The starting design is a nanobody that lies across the helices of the bacterial small ribosomal subunit protein bS20.

Target: MANIKSAKKRAKQSEVRRQRNVSARSMLRTAIKKVVKAIEAKDKASAEAAYKIAEPIMDRYGSRGLIHKNKANRHKSRLTNHIKALA

Starting nanobody: QVQLQESGGGLVQPGGSLRLSCAASGDISSVYYYGWYRQAPGHQRELVAVKFRDGSEMYTESVKGRFTISRDNARKMVYLQMNSLKPEDTAVYYCNAYKIIRSRGYTRTYDYWGQGTQVTVSS

A model of the two together, with the target as the first chain:
């Protein structure tokens, strides 16, 4: 009786956490996409503005372990290098 | 210059709704995005929602599906509709505008903030 009730509670809590993680990764992808679109448009100022939104998201999710820290750092380096290359 | 003034905060029960308003004055023609941020005591300020000039929107994961950012450029208003409020939504909410001005020979950016409006969600 108690084990079944505890297992249901854990499964529900795991599903809530999973949904939040999916939403968080989706927000990160959208933020990065805004930066990439501005880079493709050769619009340095818009790319910098979009990066201002994206950077704290990448930093937070890297420290929360939602993405590997090395992947977060590679994203940041790639995006900032592309932005610097714009006129 | 842009000046931002928030209103609509208050005390509300869990499950309730509030609509925050942000009145912008000045030249908003070059605003690239509007945002809502929030800060609870002892916590870092966090992004809640952003509305870009192209109409796209972003929401932090804890408010997605419950909050809606919108704007009315004719009235120079930005809104945050907050539904299904929870005690963890309690914070001071700040309106933000990020402006990009492009002139021949230079580009300038400006980051404007309002003074904040308190939202308290408690039983």
């Amino acid at each position: 009786m108690a084990n079944i009730k505890s297992a249901k509670k854990r499964a529900k809590q795991s599903e809530v956490r999973r949904q939040r993680n999916v939403s968080a990764r989706s927000m990160l992808r959208t933020a990065i996409k805004k930066v990439v679109k501005a880079i493709e448009a050769k619009d340095k100022a818009s790319a910098e503005a979009a990066y201002k939104i994206a950077e704290p998201i990448m930093d937070r999710y890297g420290s929360r372990g939602l993405i590997h820290k090395n992947k977060a750092n590679r994203h940041k380096s790639r995006l900032t290098n592309h932005i610097k290359a714009l006129a | 210059q842009v000046q931002l003034q928030e209103s609509g905060g208050g005390l509300v029960q869990p499950g309730g709704s509030l609509r925050l308003s942000c009145a912008a004055s000045g030249d908003i023609s070059s605003v690239y995005y509007y945002g809502w941020y929030r800060q609870a005591p002892g916590h870092q300020r966090e992004l809640v929602a952003v509305k870009f000039r192209d109409g796209s929107e972003m929401y932090t994961e804890s408010v997605k599906g419950r909050f809606t950012i919108s704007r009315d450029n004719a009235r120079k208003m930005v809104y945050l509709q907050m539904n299904s409020l929870k005690p963890e939504d309690t914070a001071v909410y700040y309106c933000n505008a990020y402006k990009i001005i492009r002139s021949r020979g230079y580009t300038r950016t400006y980051d404007y903030w309002g003074q904040g409006t308190q939202v308290t969600v408690s039983s």

Residues are numbered sequentially along each chain, without an antibody numbering scheme. The binder's CDR1 residues Tyr32 and Tyr33 cover target Ser46, Ala49 and Ile53. In CDR2, Phe52, Asp54 and Ser56 gather around target Lys34, while Met58 rests on target Thr30, Ala31 and Ile53. CDR3 reaches the target from Asp43 to Lys52, and framework Glu46 and Glu61 pair with target Arg60 and Arg64. All structures and binding effects described here come from computer prediction, not from experiment. Each mutant is built on and compared with the baseline, the best design so far.

The first mutant combines Y32R, F52T and I100T, and its predicted affinity is far lower. Originally, binder Tyr32 lies against target Ser46 and Ala49, Phe52 against target Lys34, and Ile100 against target Ala45. All give way to charged or polar side chains, and the mutant cannot be placed reliably. Lost nonpolar surface is a plausible cause, but no single substitution can be blamed.

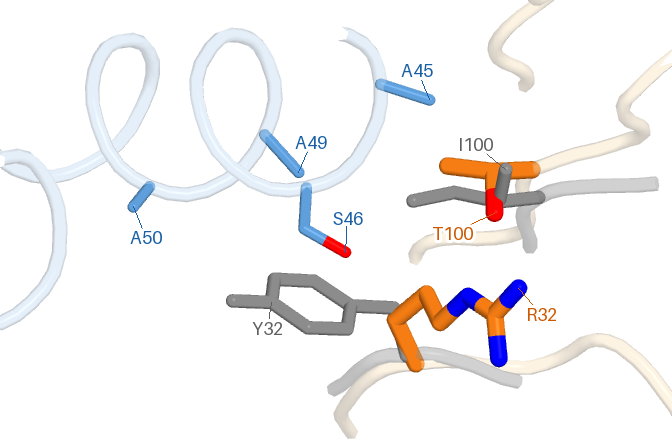
Y32R and I100T laid onto the baseline pose near target Ala45, Ser46, Ala49 and Ala50, with old side chains gray, new ones orange and target residues blue. The close-ups each come from a single predicted structure, whose polar contacts are dashed; the text goes by what most predictions agree on, which may be fewer bonds.

Y34W with R104G is predicted to stabilize the complex. Neither position touches the target consistently before or after, and binder Met58 actually loses contact with target Ile53. The contacts do not explain the gain, which may be an indirect effect on loop shape. Both substitutions enter the baseline.

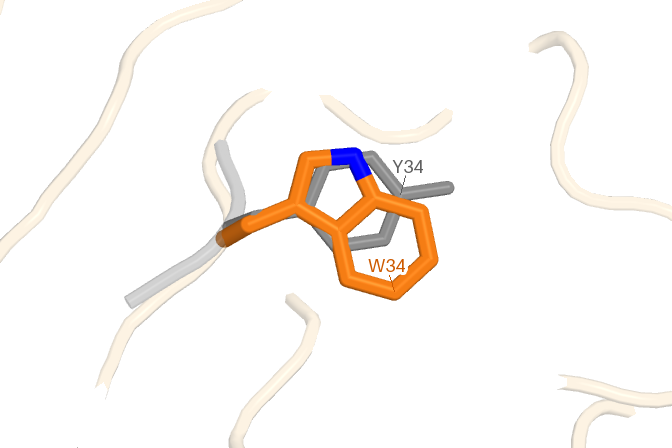
Y34W, with no target residue close enough to be drawn.

Y32F leaves predicted affinity about the same. Phenylalanine meets target Ser46 and Ala49 just as tyrosine does, suggesting that the hydroxyl contributes little. The baseline keeps Tyr32.

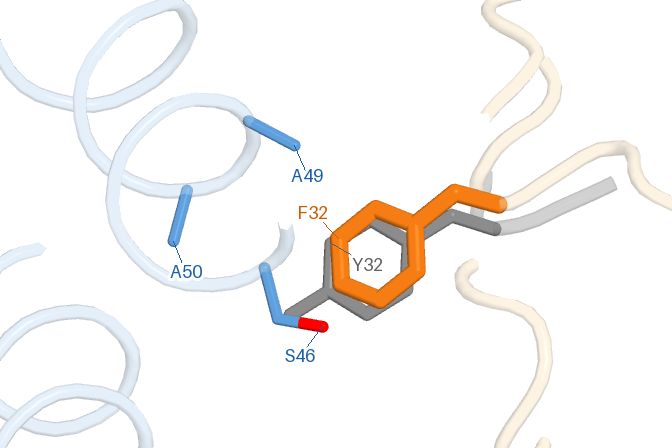
Y32F beside target Ser46, Ala49 and Ala50.

With S56T, predicted affinity is higher. The CDR2 serine hydrogen-bonds to target Lys34, whereas threonine makes a packing contact with it. Lysine has a long hydrocarbon stem beneath its charged tip, and the added methyl group may suit that surface. Thr56 is carried forward.

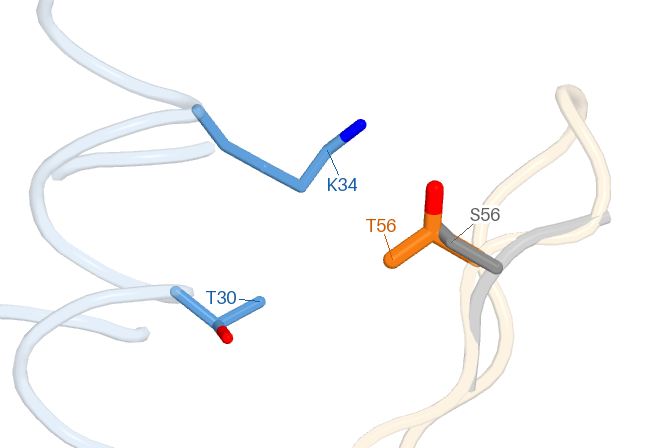
S56T beside target Thr30 and Lys34.

F52W makes no appreciable difference to predicted affinity. The larger ring keeps the contact with target Lys34 and extends to Ile53, while binder Thr56 gains a hydrogen bond to that lysine and Met58 reaches target Met27. More contacts do not necessarily make a better design, and Phe52 stays.

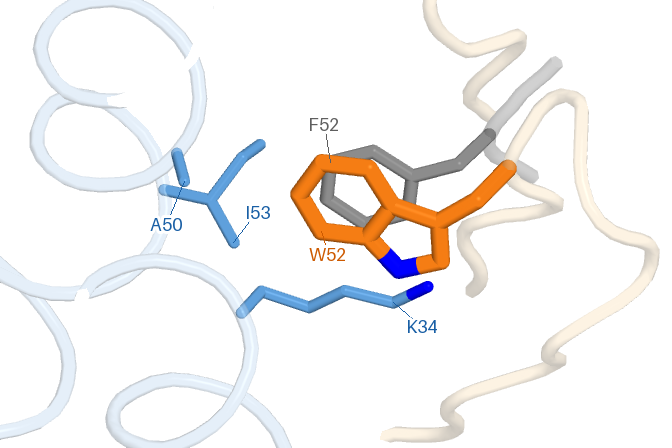
F52W among target Lys34, Ala50 and Ile53.

M58I is likewise predicted to be neutral. The branched side chain holds target Thr30 and Ala31 and adds Met27, so this largely nonpolar patch appears to accept either residue. Elsewhere, binder Phe52 gains target Ala50 and binder Glu61 loses target Arg20. The baseline is unchanged.

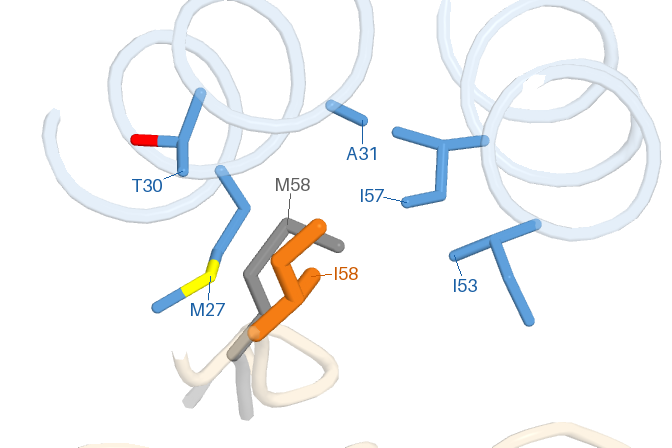
M58I with target Met27, Thr30, Ala31, Ile53 and Ile57.

After D111E, predicted affinity is essentially unchanged. Both acids form a salt bridge from CDR3 to target Lys52, whose flexible side chain can presumably accommodate the extra length. Asp111 is retained.

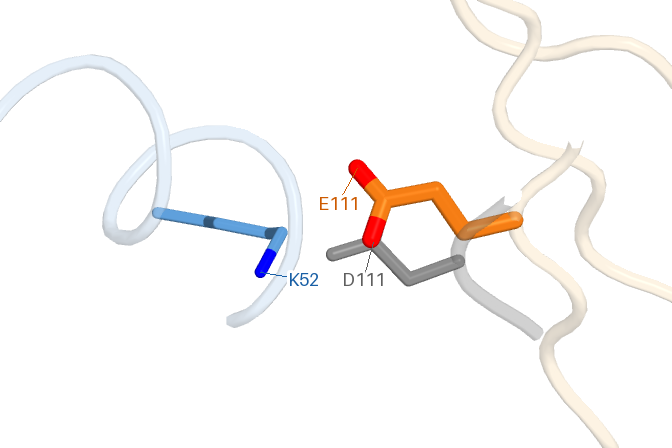
D111E beside target Lys52.

Y33W neither stabilizes nor destabilizes the modelled complex appreciably. Binder Tyr33 contacts target Ala49 and Ile53, while tryptophan keeps only Ile53. A large aromatic face against the isoleucine may be sufficient, but it offers no reason to replace Tyr33.

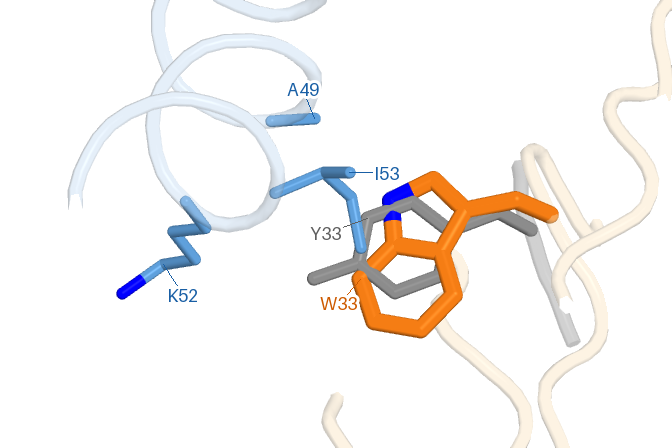
Y33W near target Ala49, Lys52 and Ile53.

Together, F52P, D54G and Y98D are predicted to destabilize the complex severely. They remove the ring and the salt bridge that engage target Lys34, along with the CDR3 ring lying on target Ala49 and Lys52. Proline and glycine could also distort CDR2. No dependable binding pose emerges, so these possibilities cannot be separated.

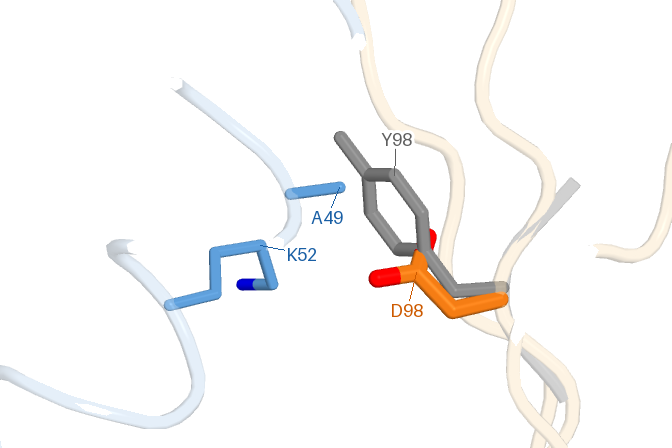
Y98D laid onto the baseline pose near target Ala49 and Lys52.

The pair Y98H and D111N has little effect on predicted affinity. Histidine keeps target Ala49 but releases Lys52, and asparagine only grazes that lysine where aspartate formed a salt bridge. Binder Met58 also gains target Met27. A close hold on target Lys52 therefore seems dispensable here, although neither substitution is adopted.

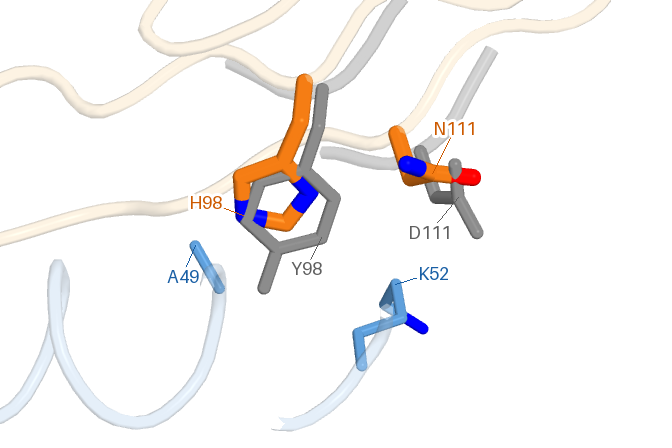
Y98H and D111N near target Ala49 and Lys52.

For Y33Q, predicted affinity is much lower. Glutamine still touches target Ala49 and even hydrogen-bonds to its backbone, but it loses Ile53. Other contacts shift, and the salt bridge between binder Arg102 and target Asp43 disappears. Since tryptophan kept the isoleucine and was tolerated, the likely inference is that a new hydrogen bond cannot replace a ring over this hydrophobic spot. Tyr33 stays.

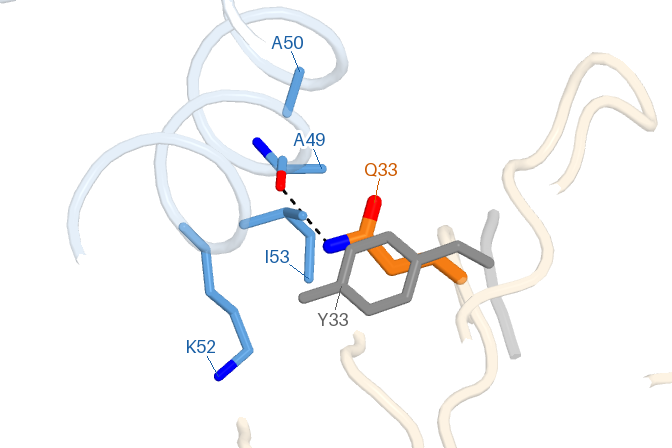
Y33Q near target Ala49, Ala50, Lys52 and Ile53.

Combining Y33K, T56Q and I100F is predicted to destabilize the complex. Binder Lys33 keeps target Ile53 but loses Ala49, and Gln56 only brushes target Thr30 and Lys34. Binder Phe100 spreads from target Ala45 onto Ser46 and Ala49, while Tyr32 moves from those two residues to Ala50 and Ile53. The larger CDR3 side chain may crowd CDR1, though the other substitutions could equally account for the loss.

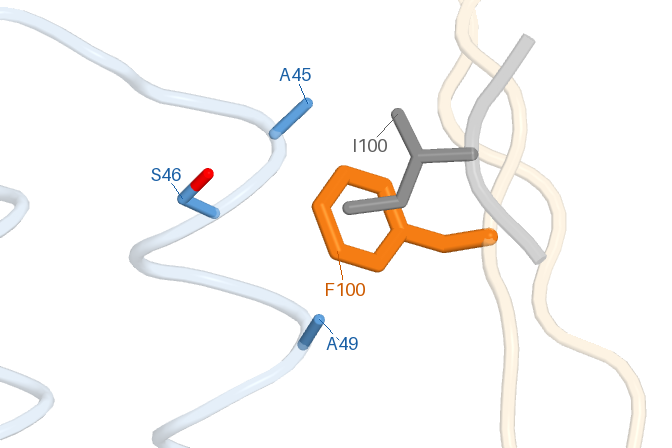
I100F against target Ala45, Ser46 and Ala49.

Y32L with Y98L gives a sharply lower predicted affinity. Binder Leu98 preserves the contacts with target Ala49 and Lys52, but Leu32 scarcely reaches target Ser46 and Ala49. Binder Arg102 also loses its hydrogen bond to that serine. Given that Phe32 and His98 were tolerated, flat rings may fit these small target residues better than branched chains, at one or both positions.

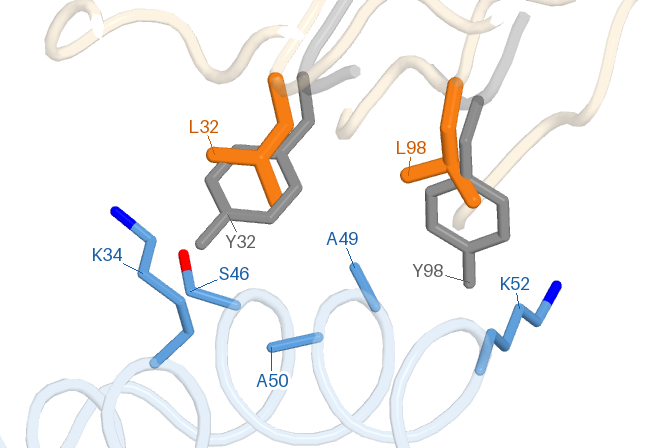
Y32L and Y98L with target Lys34, Ser46, Ala49, Ala50 and Lys52.

The mutant carrying Y33V and D54S is predicted to destabilize the complex greatly. Valine still touches target Ala49 and Ile53, and serine replaces the salt bridge to target Lys34 with a hydrogen bond. Farther away, binder Glu61 loses its Ala24 contact, Tyr61 hydrogen bond and Arg64 salt bridge on the target. The smaller side chain, the missing charge or both may alter how the whole nanobody sits.

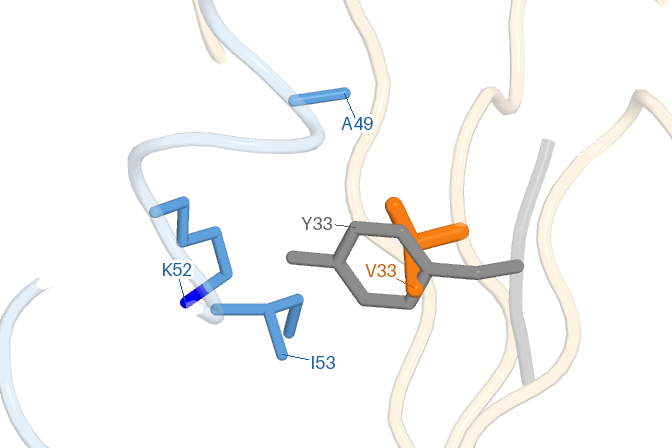
Y33V near target Ala49, Lys52 and Ile53.

When F52S, I100P and T107V are combined, predicted affinity is far lower. Serine removes the ring beside target Lys34, and proline replaces the isoleucine on target Ala45 while constraining the CDR3 backbone. Binder Thr107 had only a marginal contact with that alanine. The mutant's placement is too uncertain to reveal new contacts or apportion the loss.

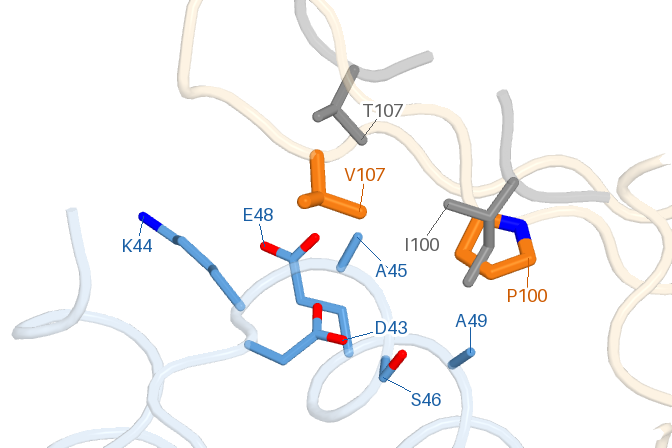
I100P and T107V laid onto the baseline pose near target Asp43, Lys44, Ala45, Ser46, Glu48 and Ala49.

F52W, M58I and T107Y together yield a higher predicted affinity. Binder Trp52 spans target Lys34 and Ile53, and Ile58 keeps target Thr30 while trading Ala31 for Met27. Where threonine hardly reached target Ala45, Tyr107 rests against it and hydrogen-bonds to target Glu48. The first two substitutions were neutral individually, which makes the tyrosine an attractive explanation, but it is not tested alone and the three may cooperate. All enter the baseline.

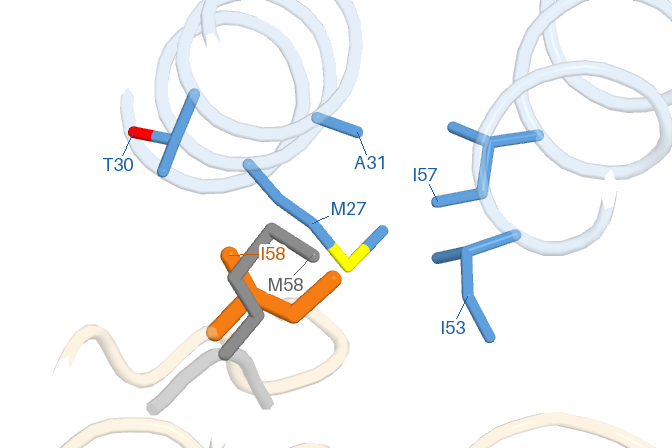
M58I with target Met27, Thr30, Ala31, Ile53 and Ile57.

With Y33F, W52E and I58F, predicted affinity is lower. Binder Phe33 adds target Lys52 to the tyrosine's contacts, and Glu52 keeps the tryptophan's partners while forming a salt bridge with target Lys34. Binder Phe58 extends beyond target Met27 and Thr30 to Ala31, Lys34, Ile53 and Ile57. However, binder Glu61 loses target Arg20, Ser23 and Ala24. Added bulk may shift the framework, or a carboxylate may be costly beside target Ile53. The baseline stands.

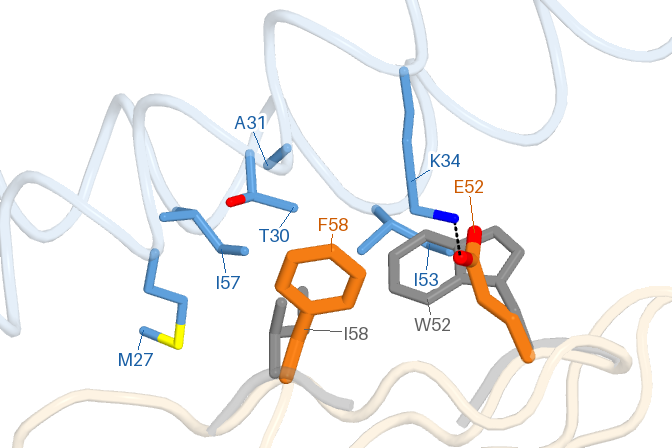
I58F and W52E with target Met27, Thr30, Ala31, Lys34, Ile53 and Ile57, the old binder laid onto the new pose.

Y32N, W52I and Y98Q are jointly predicted to destabilize the complex drastically. They strip away the binder's rings over target Ser46 and Ala49, over Lys34 and Ile53, and over Ala49 and Lys52, respectively. The prediction settles on no trustworthy arrangement. This fits a collective need for aromatic surface without showing which ring matters most.

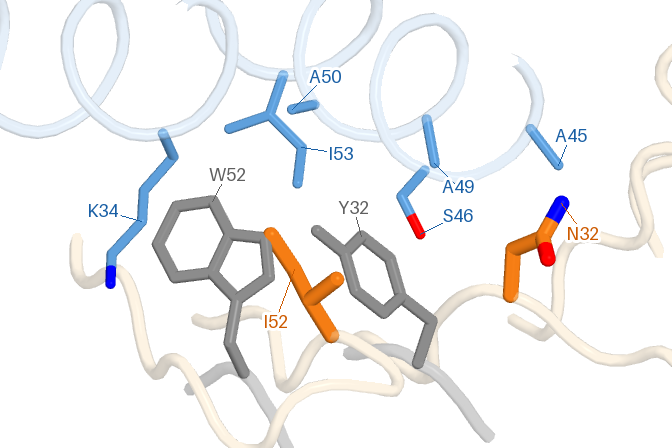
Y32N and W52I with target Lys34, Ala45, Ser46, Ala49, Ala50 and Ile53.

R102M leads to a much lower predicted affinity. The CDR3 arginine forms a salt bridge with target Asp43, in a loop, and a hydrogen bond with target Ser46. Methionine is also long but supplies neither interaction and merely skims target Ala45. Binder Glu61 loses target Arg20 as well. This single substitution suggests that the charged, hydrogen-bonding tip is what the site needs, and Arg102 is kept.

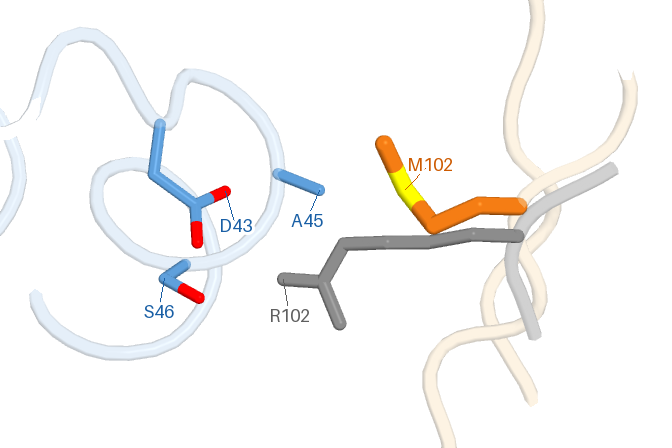
R102M near target Asp43, Ala45 and Ser46.

The best design overall carries Y34W, F52W, S56T, M58I, R104G and T107Y. Its interface is modelled with confidence, and its predicted affinity is much higher than that of the starting nanobody.

Final nanobody: QVQLQESGGGLVQPGGSLRLSCAASGDISSVYYWGWYRQAPGHQRELVAVKWRDGTEIYTESVKGRFTISRDNARKMVYLQMNSLKPEDTAVYYCNAYKIIRSGGYYRTYDYWGQGTQVTVSS

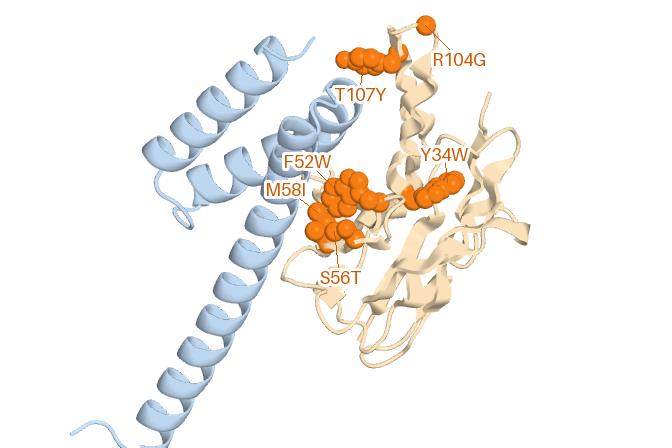
The final complex, with the target pale blue, the binder pale orange and side chains that differ from the start shown as orange spheres.

Against bS20, the predictions favor aromatic cover for the helical surface around target Ser46, Ala49 and Ile53. The evidence is most direct at binder position 33, where tyrosine or tryptophan serves and glutamine does not. Rings at binder positions 32, 52 and 98 also appear preferable, although their removal is seen only in combinations. Binder position 58 accepts methionine or isoleucine near target Met27 and Thr30.

Around this core, the predictions favor binder Arg102 against target Asp43 and Ser46, and threonine over serine at binder position 56, beside target Lys34. The best design also pairs Asp54 with that lysine, sets Ile100 and Tyr107 on target Ala45 with the tyrosine reaching Glu48, and links framework Glu61 to target Tyr61 and Arg64. The salt bridge to target Lys52 seems less important. The changes to avoid are replacing the interface rings with small, branched or polar side chains, removing the charge at binder position 102, and adding local contacts at the expense of the overall fit.